Side-chain swaps in a nanobody against a bacterial nucleotidyl transferase domain

The starting design is a nanobody (VHH) modelled against a helix and the C-terminal strand and tail of its target, a bacterial polymerase nucleotidyl transferase domain-containing protein.

Target sequence: MDIEIYLKEAVRRIIEKFNPEKIILFGSYAYGQPTADSDMDLMVIMNTEEKPHKRAVPLRKALKGIGIPKDIIVKTPEEFDRFKNIVGTVIYPAAHKGKVLYERR

Starting design: QLQLVESGGGLVQAGGSLRLSCTASGFTLAMGWFRQGPGKEREFVASINTVFGPTYYADSVKGRFTISRDNAKNTLYLQMNSLKSEDTAVYYCAAGETYYREPQTRLSDFDYWGKGTRVTVSS

In silico complex, binder last:
Amino acid sequence: MDIEIYLKEAVRRIIEKFNPEKIILFGSYAYGQPTADSDMDLMVIMNTEEKPHKRAVPLRKALKGIGIPKDIIVKTPEEFDRFKNIVGTVIYPAAHKGKVLYERR
Amino acid sequence: QLQLVESGGGLVQAGGSLRLSCTASGFTLAMGWFRQGPGKEREFVASINTVFGPTYYADSVKGRFTISRDNAKNTLYLQMNSLKSEDTAVYYCAAGETYYREPQTRLSDFDYWGKGTRVTVSS
């Protein structure tokens, strides 16, 4: 499955609505062997006051209608910096093997 | 592995026009043109963001060169008008998998490079 159209649309909507610091593609589409059932795995780095388990809700709502399964994880810049070099966290593979799709520098 | 293939270079007289093309074999979020003249370092010419469409130009080419992209053909163009002898260079297509919020105008902003196409502007 060619995810380029879905990926560009997701990136566009996330930037416009949430003004993130960074968007990272991780998981099988970044460094694995994607199948028809594979998720488009996105880590979005942004400032937020939400509790961790609630953060992705507005992002998933904004991405409604994109025709691919999606897995959205939201981390703050502080969390990303703190854990990016700690093996065993979800942040570690995203930081070291993920594809940075967007970055505010 | 992303492949970039430039075409459209050649010999042209000063004041003339030339259009360069670059076909990308895969996914890009930014593309651009750089050039390297005789005895000079590679320098930025123009870039385009493929998500929102903003374009950026080196001051030396503003108003004379136009960067554009055909998404259906995955092809980048550089329309070069009012050519001058100082435009003589090898022109390189560049591509990146990362979109940066700031203008992408530096060599380090791009991950993939074509082999280049030569443009010679005779006086």
């Amino acid at each position: 499955m060619d995810i380029e159209i879905y990926l560009k649309e997701a990136v566009r909507r996330i930037i416009e609505k949430f003004n993130p610091e960074k968007i990272i593609l991780f998981g099988s589409y970044a460094y694995g062997q994607p199948t028809a059932d594979s998720d488009m795995d996105l880590m979005v780095i942004m400032n937020t006051e939400e509790k961790p388990h609630k953060r992705a809700v507005p992002l998933r709502k904004a991405l409604k209608g994109i025709g691919i399964p999606k897995d959205i994880i939201v981390k703050t810049p502080e969390e990303f910096d703190r854990f990016k070099n700690i093996v065993g966290t979800v942040i570690y593979p995203a930081a070291h093997k993920g594809k940075v799709l967007y970055e505010r520098r | 592995q992303l492949q970039l293939v430039e075409s459209g270079g050649g010999l042209v007289q000063a004041g003339g026009s030339l259009r360069l093309s670059c076909t990308a074999s895969g996914f890009t979020l930014a593309m651009g043109w750089f050039r390297q003249g005789p005895g000079k370092e590679r320098e930025f010419v123009a870039s385009i963001n493929t998500v929102f469409g903003p374009t950026y130009y080196a001051d030396s080419v503003k108003g004379r060169f136009t960067i554009s992209r055909d998404n259906a053909k995955n092809t980048l163009y550089l329309q070069m008008n009012s050519l001058k002898s100082e435009d003589t260079a090898v022109y390189y297509c560049a591509a990146g998998e990362t979109y940066y919020r700031e203008p992408q105008t530096r060599l380090s902003d791009f991950d993939y490079w074509g082999k280049g196409t030569r443009v010679t502007v005779s006086s």

Numbering is sequential along each chain and follows no antibody scheme. Binder residues Phe27, Leu29, Thr50, Val51 and Phe52 meet the target helix between Glu4 and Glu16. The binder's long third loop, from Glu97 to Asp109, follows the target from Lys99 to Arg105, with backbone hydrogen bonds in the middle and salt bridges at the ends. All structures and binding effects here come from computation, not measurement. Each round makes a swap in the binder and compares the result with the template, the best design so far.

Round 1. Q: Binder Tyr100 rests against target Glu103 and Arg105. Would a variant with aspartate in place of Tyr100 be preferred over the template? A: No, the template is predicted to bind far better. The variant cannot be placed reliably on the target, so its contacts are unknown. A short acid probably cannot replace the ring's broad surface, even with an arginine nearby.

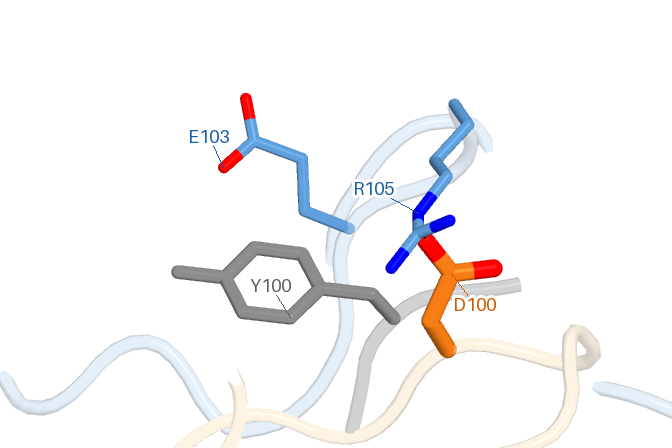
Aspartate (orange) in place of binder Tyr100 (gray), with target Glu103 and Arg105 in blue. Only one of the repeated predictions is pictured each time, with dashes for its possible hydrogen bonds; the text counts only contacts that most of the models share.

Round 2. Q: Binder Thr50 forms a hydrogen bond with target Lys8. Does leucine in place of Thr50 improve or worsen binding? A: It improves predicted binding, and Leu50 joins the template. Leucine gives up the hydrogen bond and only grazes that lysine. The bond is apparently dispensable, but the contacts do not explain the gain.

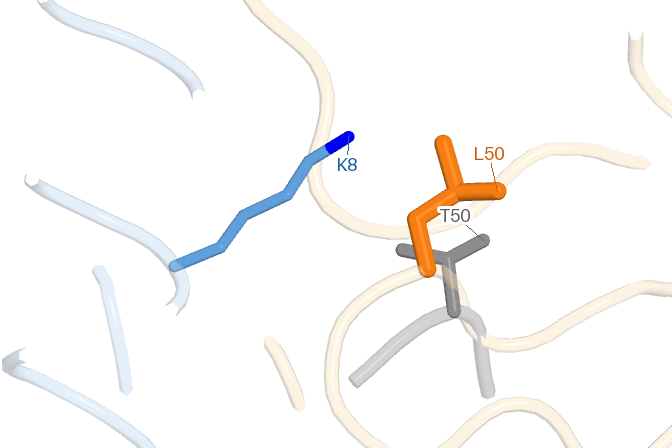
Leucine in place of binder Thr50, with target Lys8.

Round 3. Q: Binder Val51 leans on target Arg12. Does glutamate in place of Val51 favour binding or disfavour it? A: It strongly disfavours it in the model. Glu51 finds no lasting partner, and binder Phe52 loses its hold on target Arg12, Ile15 and Glu16. New helix contacts from binder Phe27, Thr28 and Leu50 do not compensate. A charge here seems to disrupt the local packing instead of pairing with the arginine.

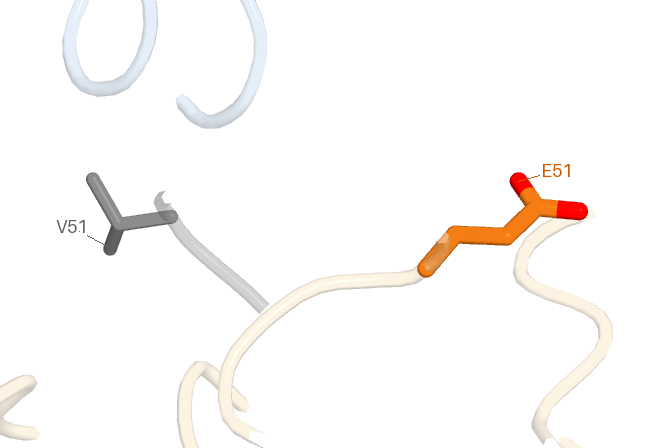
Glutamate in place of binder Val51, with the old binder overlaid on the new pose.

Round 4. Q: Binder Tyr100 lies against target Glu103 and Arg105. Does asparagine in place of Tyr100 do anything to binding at all? A: Yes, it greatly weakens predicted binding. Asn100 still touches target Arg105 but no longer Glu103. Since a neutral side chain also fares badly, the missing ring is a likelier cause than aspartate's charge alone.

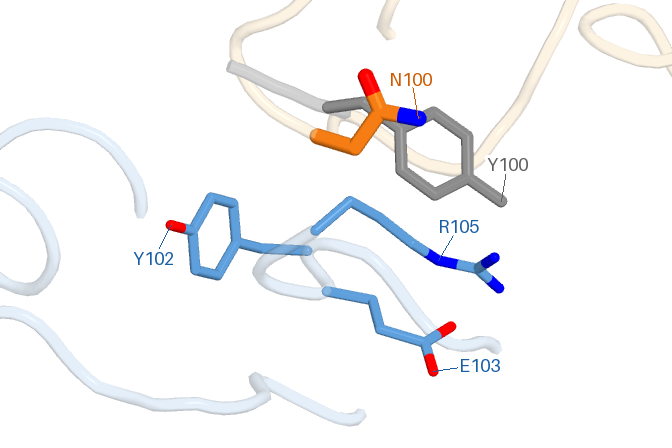
Asparagine in place of binder Tyr100, with target Tyr102, Glu103 and Arg105.

Round 5. Q: Binder Phe52 covers target Arg12, Ile15 and Glu16. With arginine in place of Phe52, should we expect the binder to improve? A: No, expect a steep decline. Of those partners, Arg52 keeps only Ile15. Binder Thr98 also loses target Tyr102, although binder Val51 and Arg101 gain contacts. The ring probably suits the nonpolar parts of this helix patch better than a flexible, charged chain does.

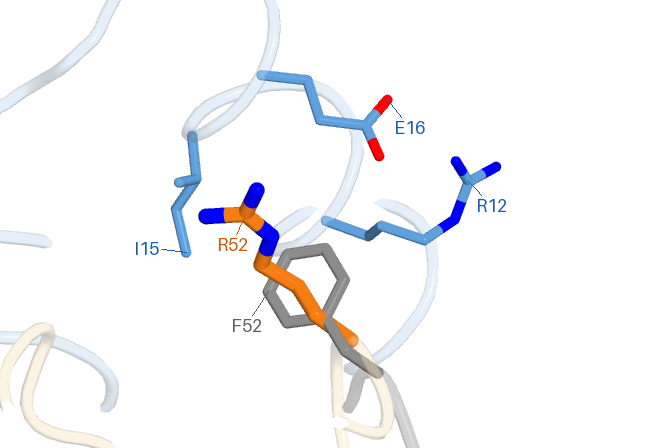
Arginine in place of binder Phe52, with target Arg12, Ile15 and Glu16.

Round 6. Q: Binder Thr98 touches target Val100 and Tyr102 and hydrogen-bonds to that valine's backbone. Would isoleucine in place of Thr98 be preferred for engaging the target? A: No, the template has much better computed binding. Ile98 keeps the packing but loses the hydrogen bond, while binder Pro103 gains a backbone bond to target Arg105. Threonine and isoleucine branch alike, so the hydroxyl is probably what matters.

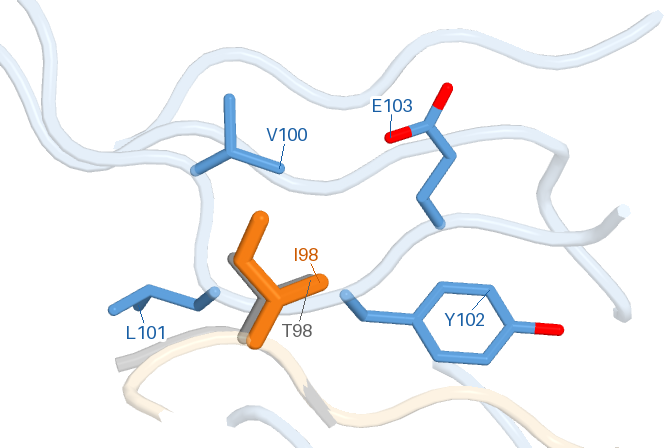
Isoleucine in place of binder Thr98, with target Val100, Leu101, Tyr102 and Glu103.

Round 7. Q: Can you tell me whether leucine in place of Tyr100, the binder ring against target Glu103 and Arg105, improves or worsens binding? A: It is predicted to worsen it severely, and no dependable bound arrangement emerges. With acidic, neutral polar and nonpolar replacements all faring poorly, this site appears to need something tyrosine offers, most likely its flat aromatic face.

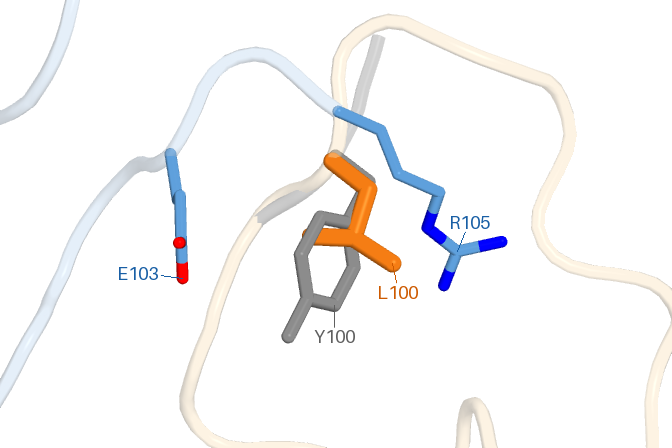
Leucine in place of binder Tyr100, with target Glu103 and Arg105.

Round 8. Q: In the current template, binder Arg101 only brushes target Ile15, Asn19 and Tyr102. Does serine in place of Arg101 favour binding or disfavour it? A: It strongly favours modelled binding, and Ser101 is carried forward. Serine nestles against target Tyr102 and Arg104, pairs backbone to backbone with Glu103 and hydrogen-bonds to the backbone of Arg105. That target arginine gains a bond from the backbone of binder Pro103 but loses its salt bridge with binder Glu102. A small polar residue probably lets the loop settle closer to the strand.

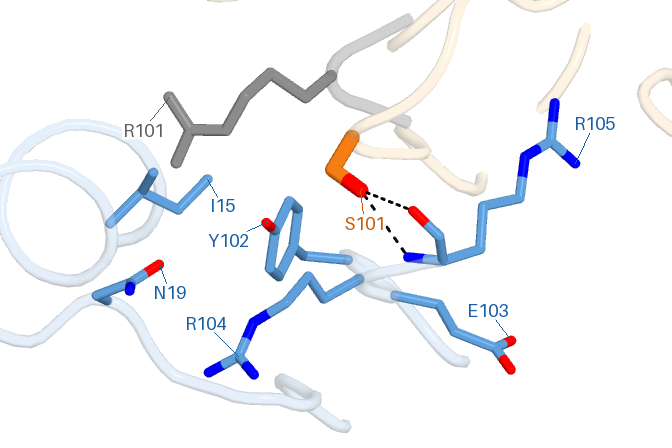
Serine in place of binder Arg101, with target Ile15, Asn19 and Tyr102 through Arg105.

Round 9. Q: Binder Glu102 sits against target Arg105. Does tryptophan in place of Glu102 do anything to binding? A: Yes, it weakens computed binding. Trp102 still touches the arginine, but binder Pro103 loses its backbone hydrogen bond to it and binder Asp109 loses its salt bridge. The bulky ring may disturb the polar network around the target's tail.

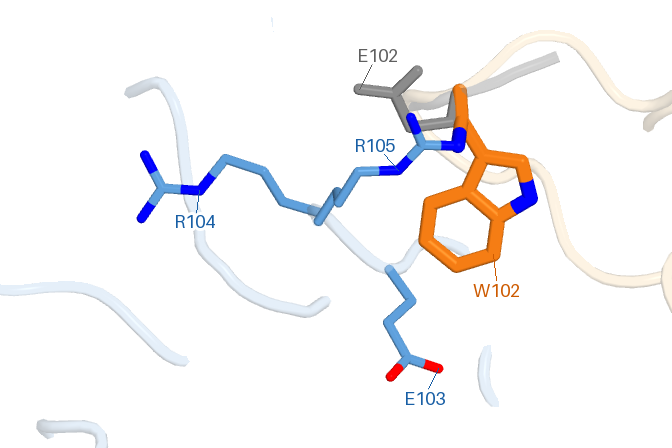
Tryptophan in place of binder Glu102, with target Glu103, Arg104 and Arg105.

Round 10. Q: Binder Phe52 spans target Arg12, Ile15 and Glu16. If we introduce glycine in place of Phe52, should we expect an improvement? A: No, expect a large decline. Gly52 has no stable contact, and binder Val51 slips off target Arg12. Binder Leu50 reaches that arginine instead, and binder Asn71 bonds to target Lys8. As in round 5, the likely cost is losing the ring's coverage of the helix.

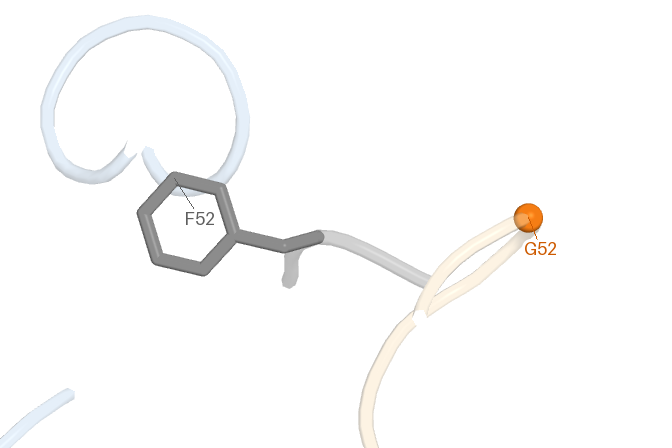
Glycine in place of binder Phe52, with the old binder overlaid on the new pose.

Round 11. Q: Binder Tyr99 contacts target Ile15 and Tyr102, and its backbone pairs with those of target Leu101 and Glu103. Would leucine in place of Tyr99 be preferred over the template? A: Yes, it is predicted to bind better, and Leu99 enters the template. The backbone pairing and the contact with target Tyr102 survive, while the Ile15 contact goes. A smaller nonpolar side chain may fit more easily, though no new contact accounts for the gain.

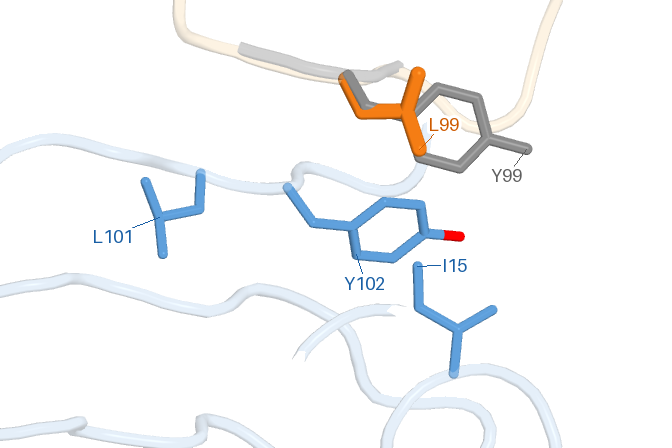
Leucine in place of binder Tyr99, with target Ile15, Leu101 and Tyr102.

Round 12. Q: Binder Leu99 touches target Tyr102 and shares backbone bonds with target Leu101 and Glu103. Does isoleucine in place of Leu99 improve or worsen binding? A: Neither; it looks neutral in the model, so leucine stays. Ile99 makes the same contacts, suggesting that a medium-sized nonpolar side chain serves here with either branching pattern.

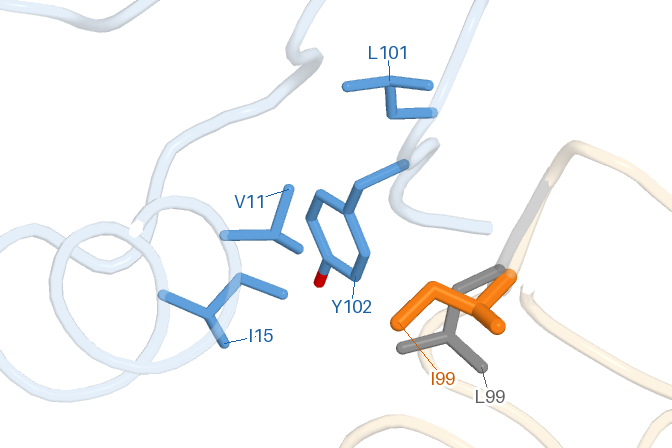
Isoleucine in place of binder Leu99, with target Val11, Ile15, Leu101 and Tyr102.

Round 13. Q: Binder Ser101 touches target Tyr102 and Arg104 and bonds to the backbones of target Glu103 and Arg105. Does glycine in place of Ser101 favour binding or disfavour it? A: It disfavours predicted binding. Gly101 merely skims target Tyr102 and Glu103, and binder Glu102 leaves target Arg105, although binder Phe27 and Val51 gain helix contacts. Smallness alone seems insufficient: glycine has no polar side chain and may loosen the loop.

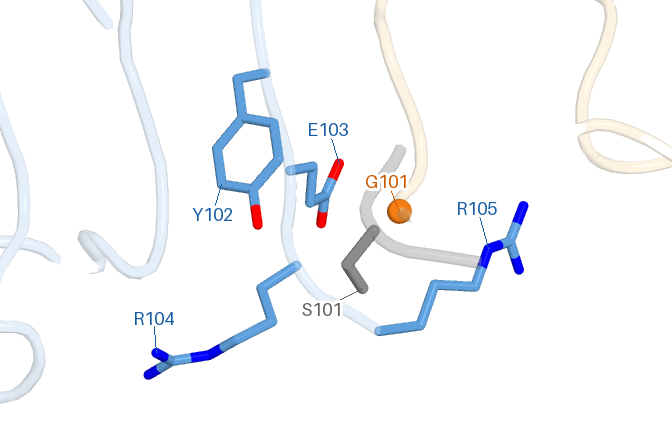
Glycine in place of binder Ser101, with target Tyr102 through Arg105.

Round 14. Q: Binder Ser101 engages the target from Tyr102 to Arg105. Does asparagine in place of Ser101 change binding at all? A: Not really; the prediction is neutral and serine remains. Asn101 keeps the contacts with target Tyr102 and Arg104 and the bond to the Arg105 backbone. The pairing with target Glu103 goes, while binder Glu102 regains its salt bridge to target Arg105. A compact side chain that bonds to the tail's backbone seems to be the shared advantage.

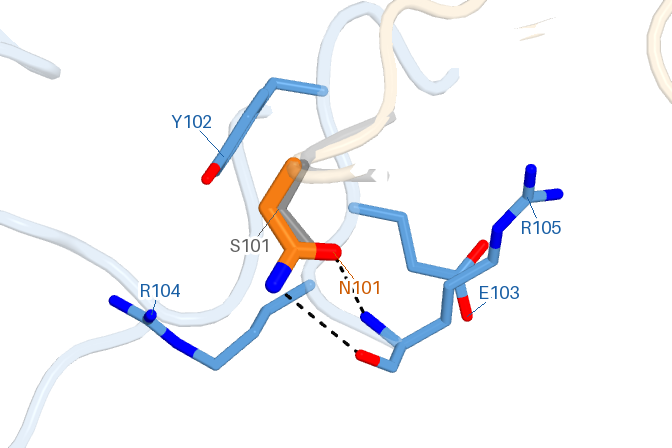
Asparagine in place of binder Ser101, with target Tyr102 through Arg105.

Round 15. Q: Binder Leu29 rests on target Lys8 and Leu101. With methionine in place of Leu29, should we expect the binder to improve? A: No, expect no meaningful change, and the template stands. Met29 keeps those partners and also reaches target Val11, while the backbone of binder Thr28 bonds to target Lys8. The cost of ordering a more flexible side chain may offset the added contacts.

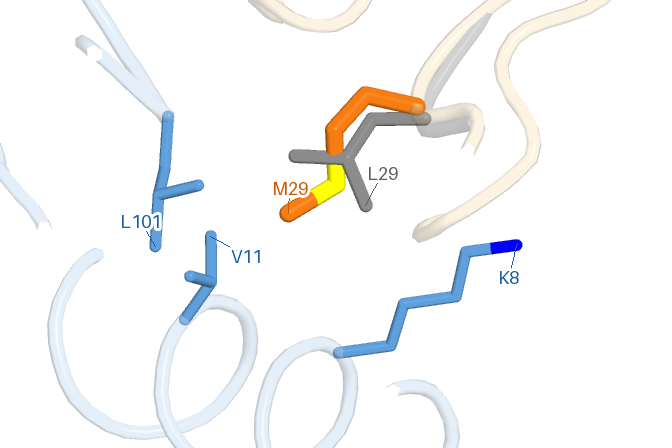
Methionine in place of binder Leu29, with target Lys8, Val11 and Leu101.

Round 16. Q: Binder Asp109 forms a salt bridge with target Arg105. Would glutamate in place of Asp109 be preferred over the template? A: No; neither is predicted to bind better, so aspartate stays. Glu109 preserves the bridge, though binder Pro103 loses its backbone bond to the same arginine. Charge appears to matter more here than exact length.

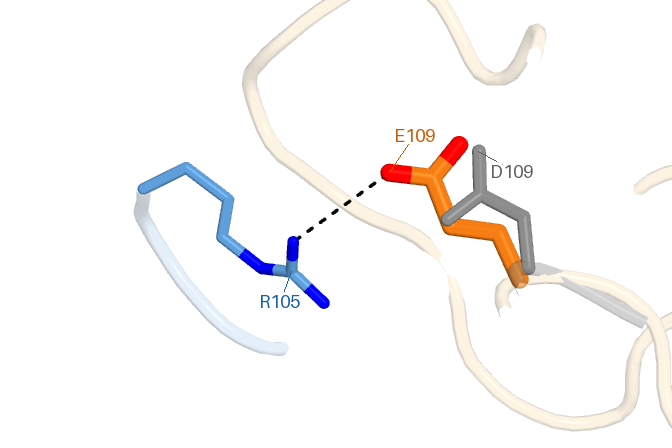
Glutamate in place of binder Asp109, with target Arg105.

Round 17. Q: Binder Gln104 makes only glancing contact with target Arg105. Can you tell me whether tryptophan in place of Gln104 improves or worsens binding? A: It sharply worsens computed binding. Trp104 is just as loosely engaged with that arginine, and binder Phe27 and Thr28 gain contacts with target Lys8, so the contacts do not explain the drop. The large ring might strain the loop's own shape.

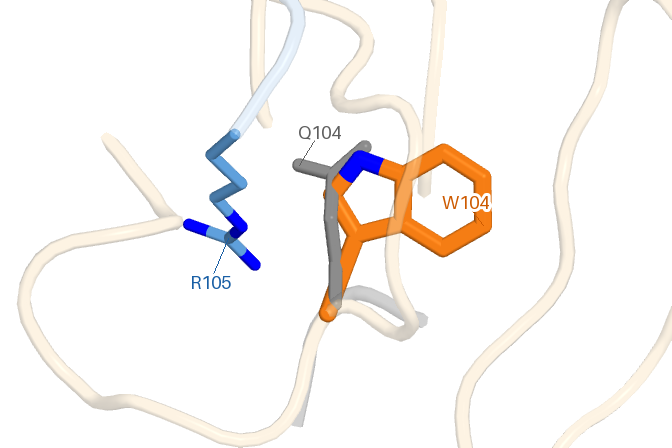
Tryptophan in place of binder Gln104, with target Arg105.

The best design in the series carries leucine in place of Thr50, leucine in place of Tyr99 and serine in place of Arg101. It is predicted to bind far better than the starting design, and its interface is modelled with confidence.

Final design: QLQLVESGGGLVQAGGSLRLSCTASGFTLAMGWFRQGPGKEREFVASINLVFGPTYYADSVKGRFTISRDNAKNTLYLQMNSLKSEDTAVYYCAAGETLYSEPQTRLSDFDYWGKGTRVTVSS

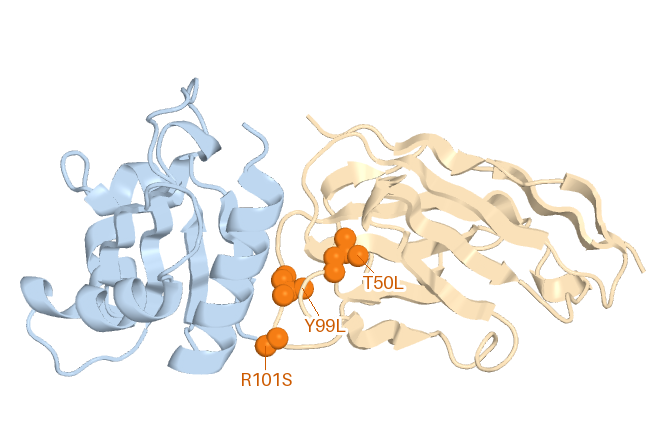
The whole final complex, with the target pale blue, the binder pale orange and the side chains that differ from the start as orange spheres.

The predictions favour a binder whose third loop lies closely along the target's last strand and tail. In the binder, that means threonine at 98 to bond to the target backbone, leucine or isoleucine at 99, tyrosine at 100 against target Glu103 and Arg105, and a compact polar residue, serine or asparagine, at 101. Either acid at binder position 109 supplies a salt bridge to target Arg105. Against the helix, they favour nonpolar binder residues: leucine or methionine at 29, leucine at 50, valine at 51, and phenylalanine at 52 across target Arg12, Ile15 and Glu16.

The predictions argue against putting a charge at binder position 51 or 52, removing the ring at 52 or 100, or giving up the hydroxyl at 98. They also disfavour arginine or glycine at binder position 101, and tryptophan at 102 or 104, where the loop passes the target's tail.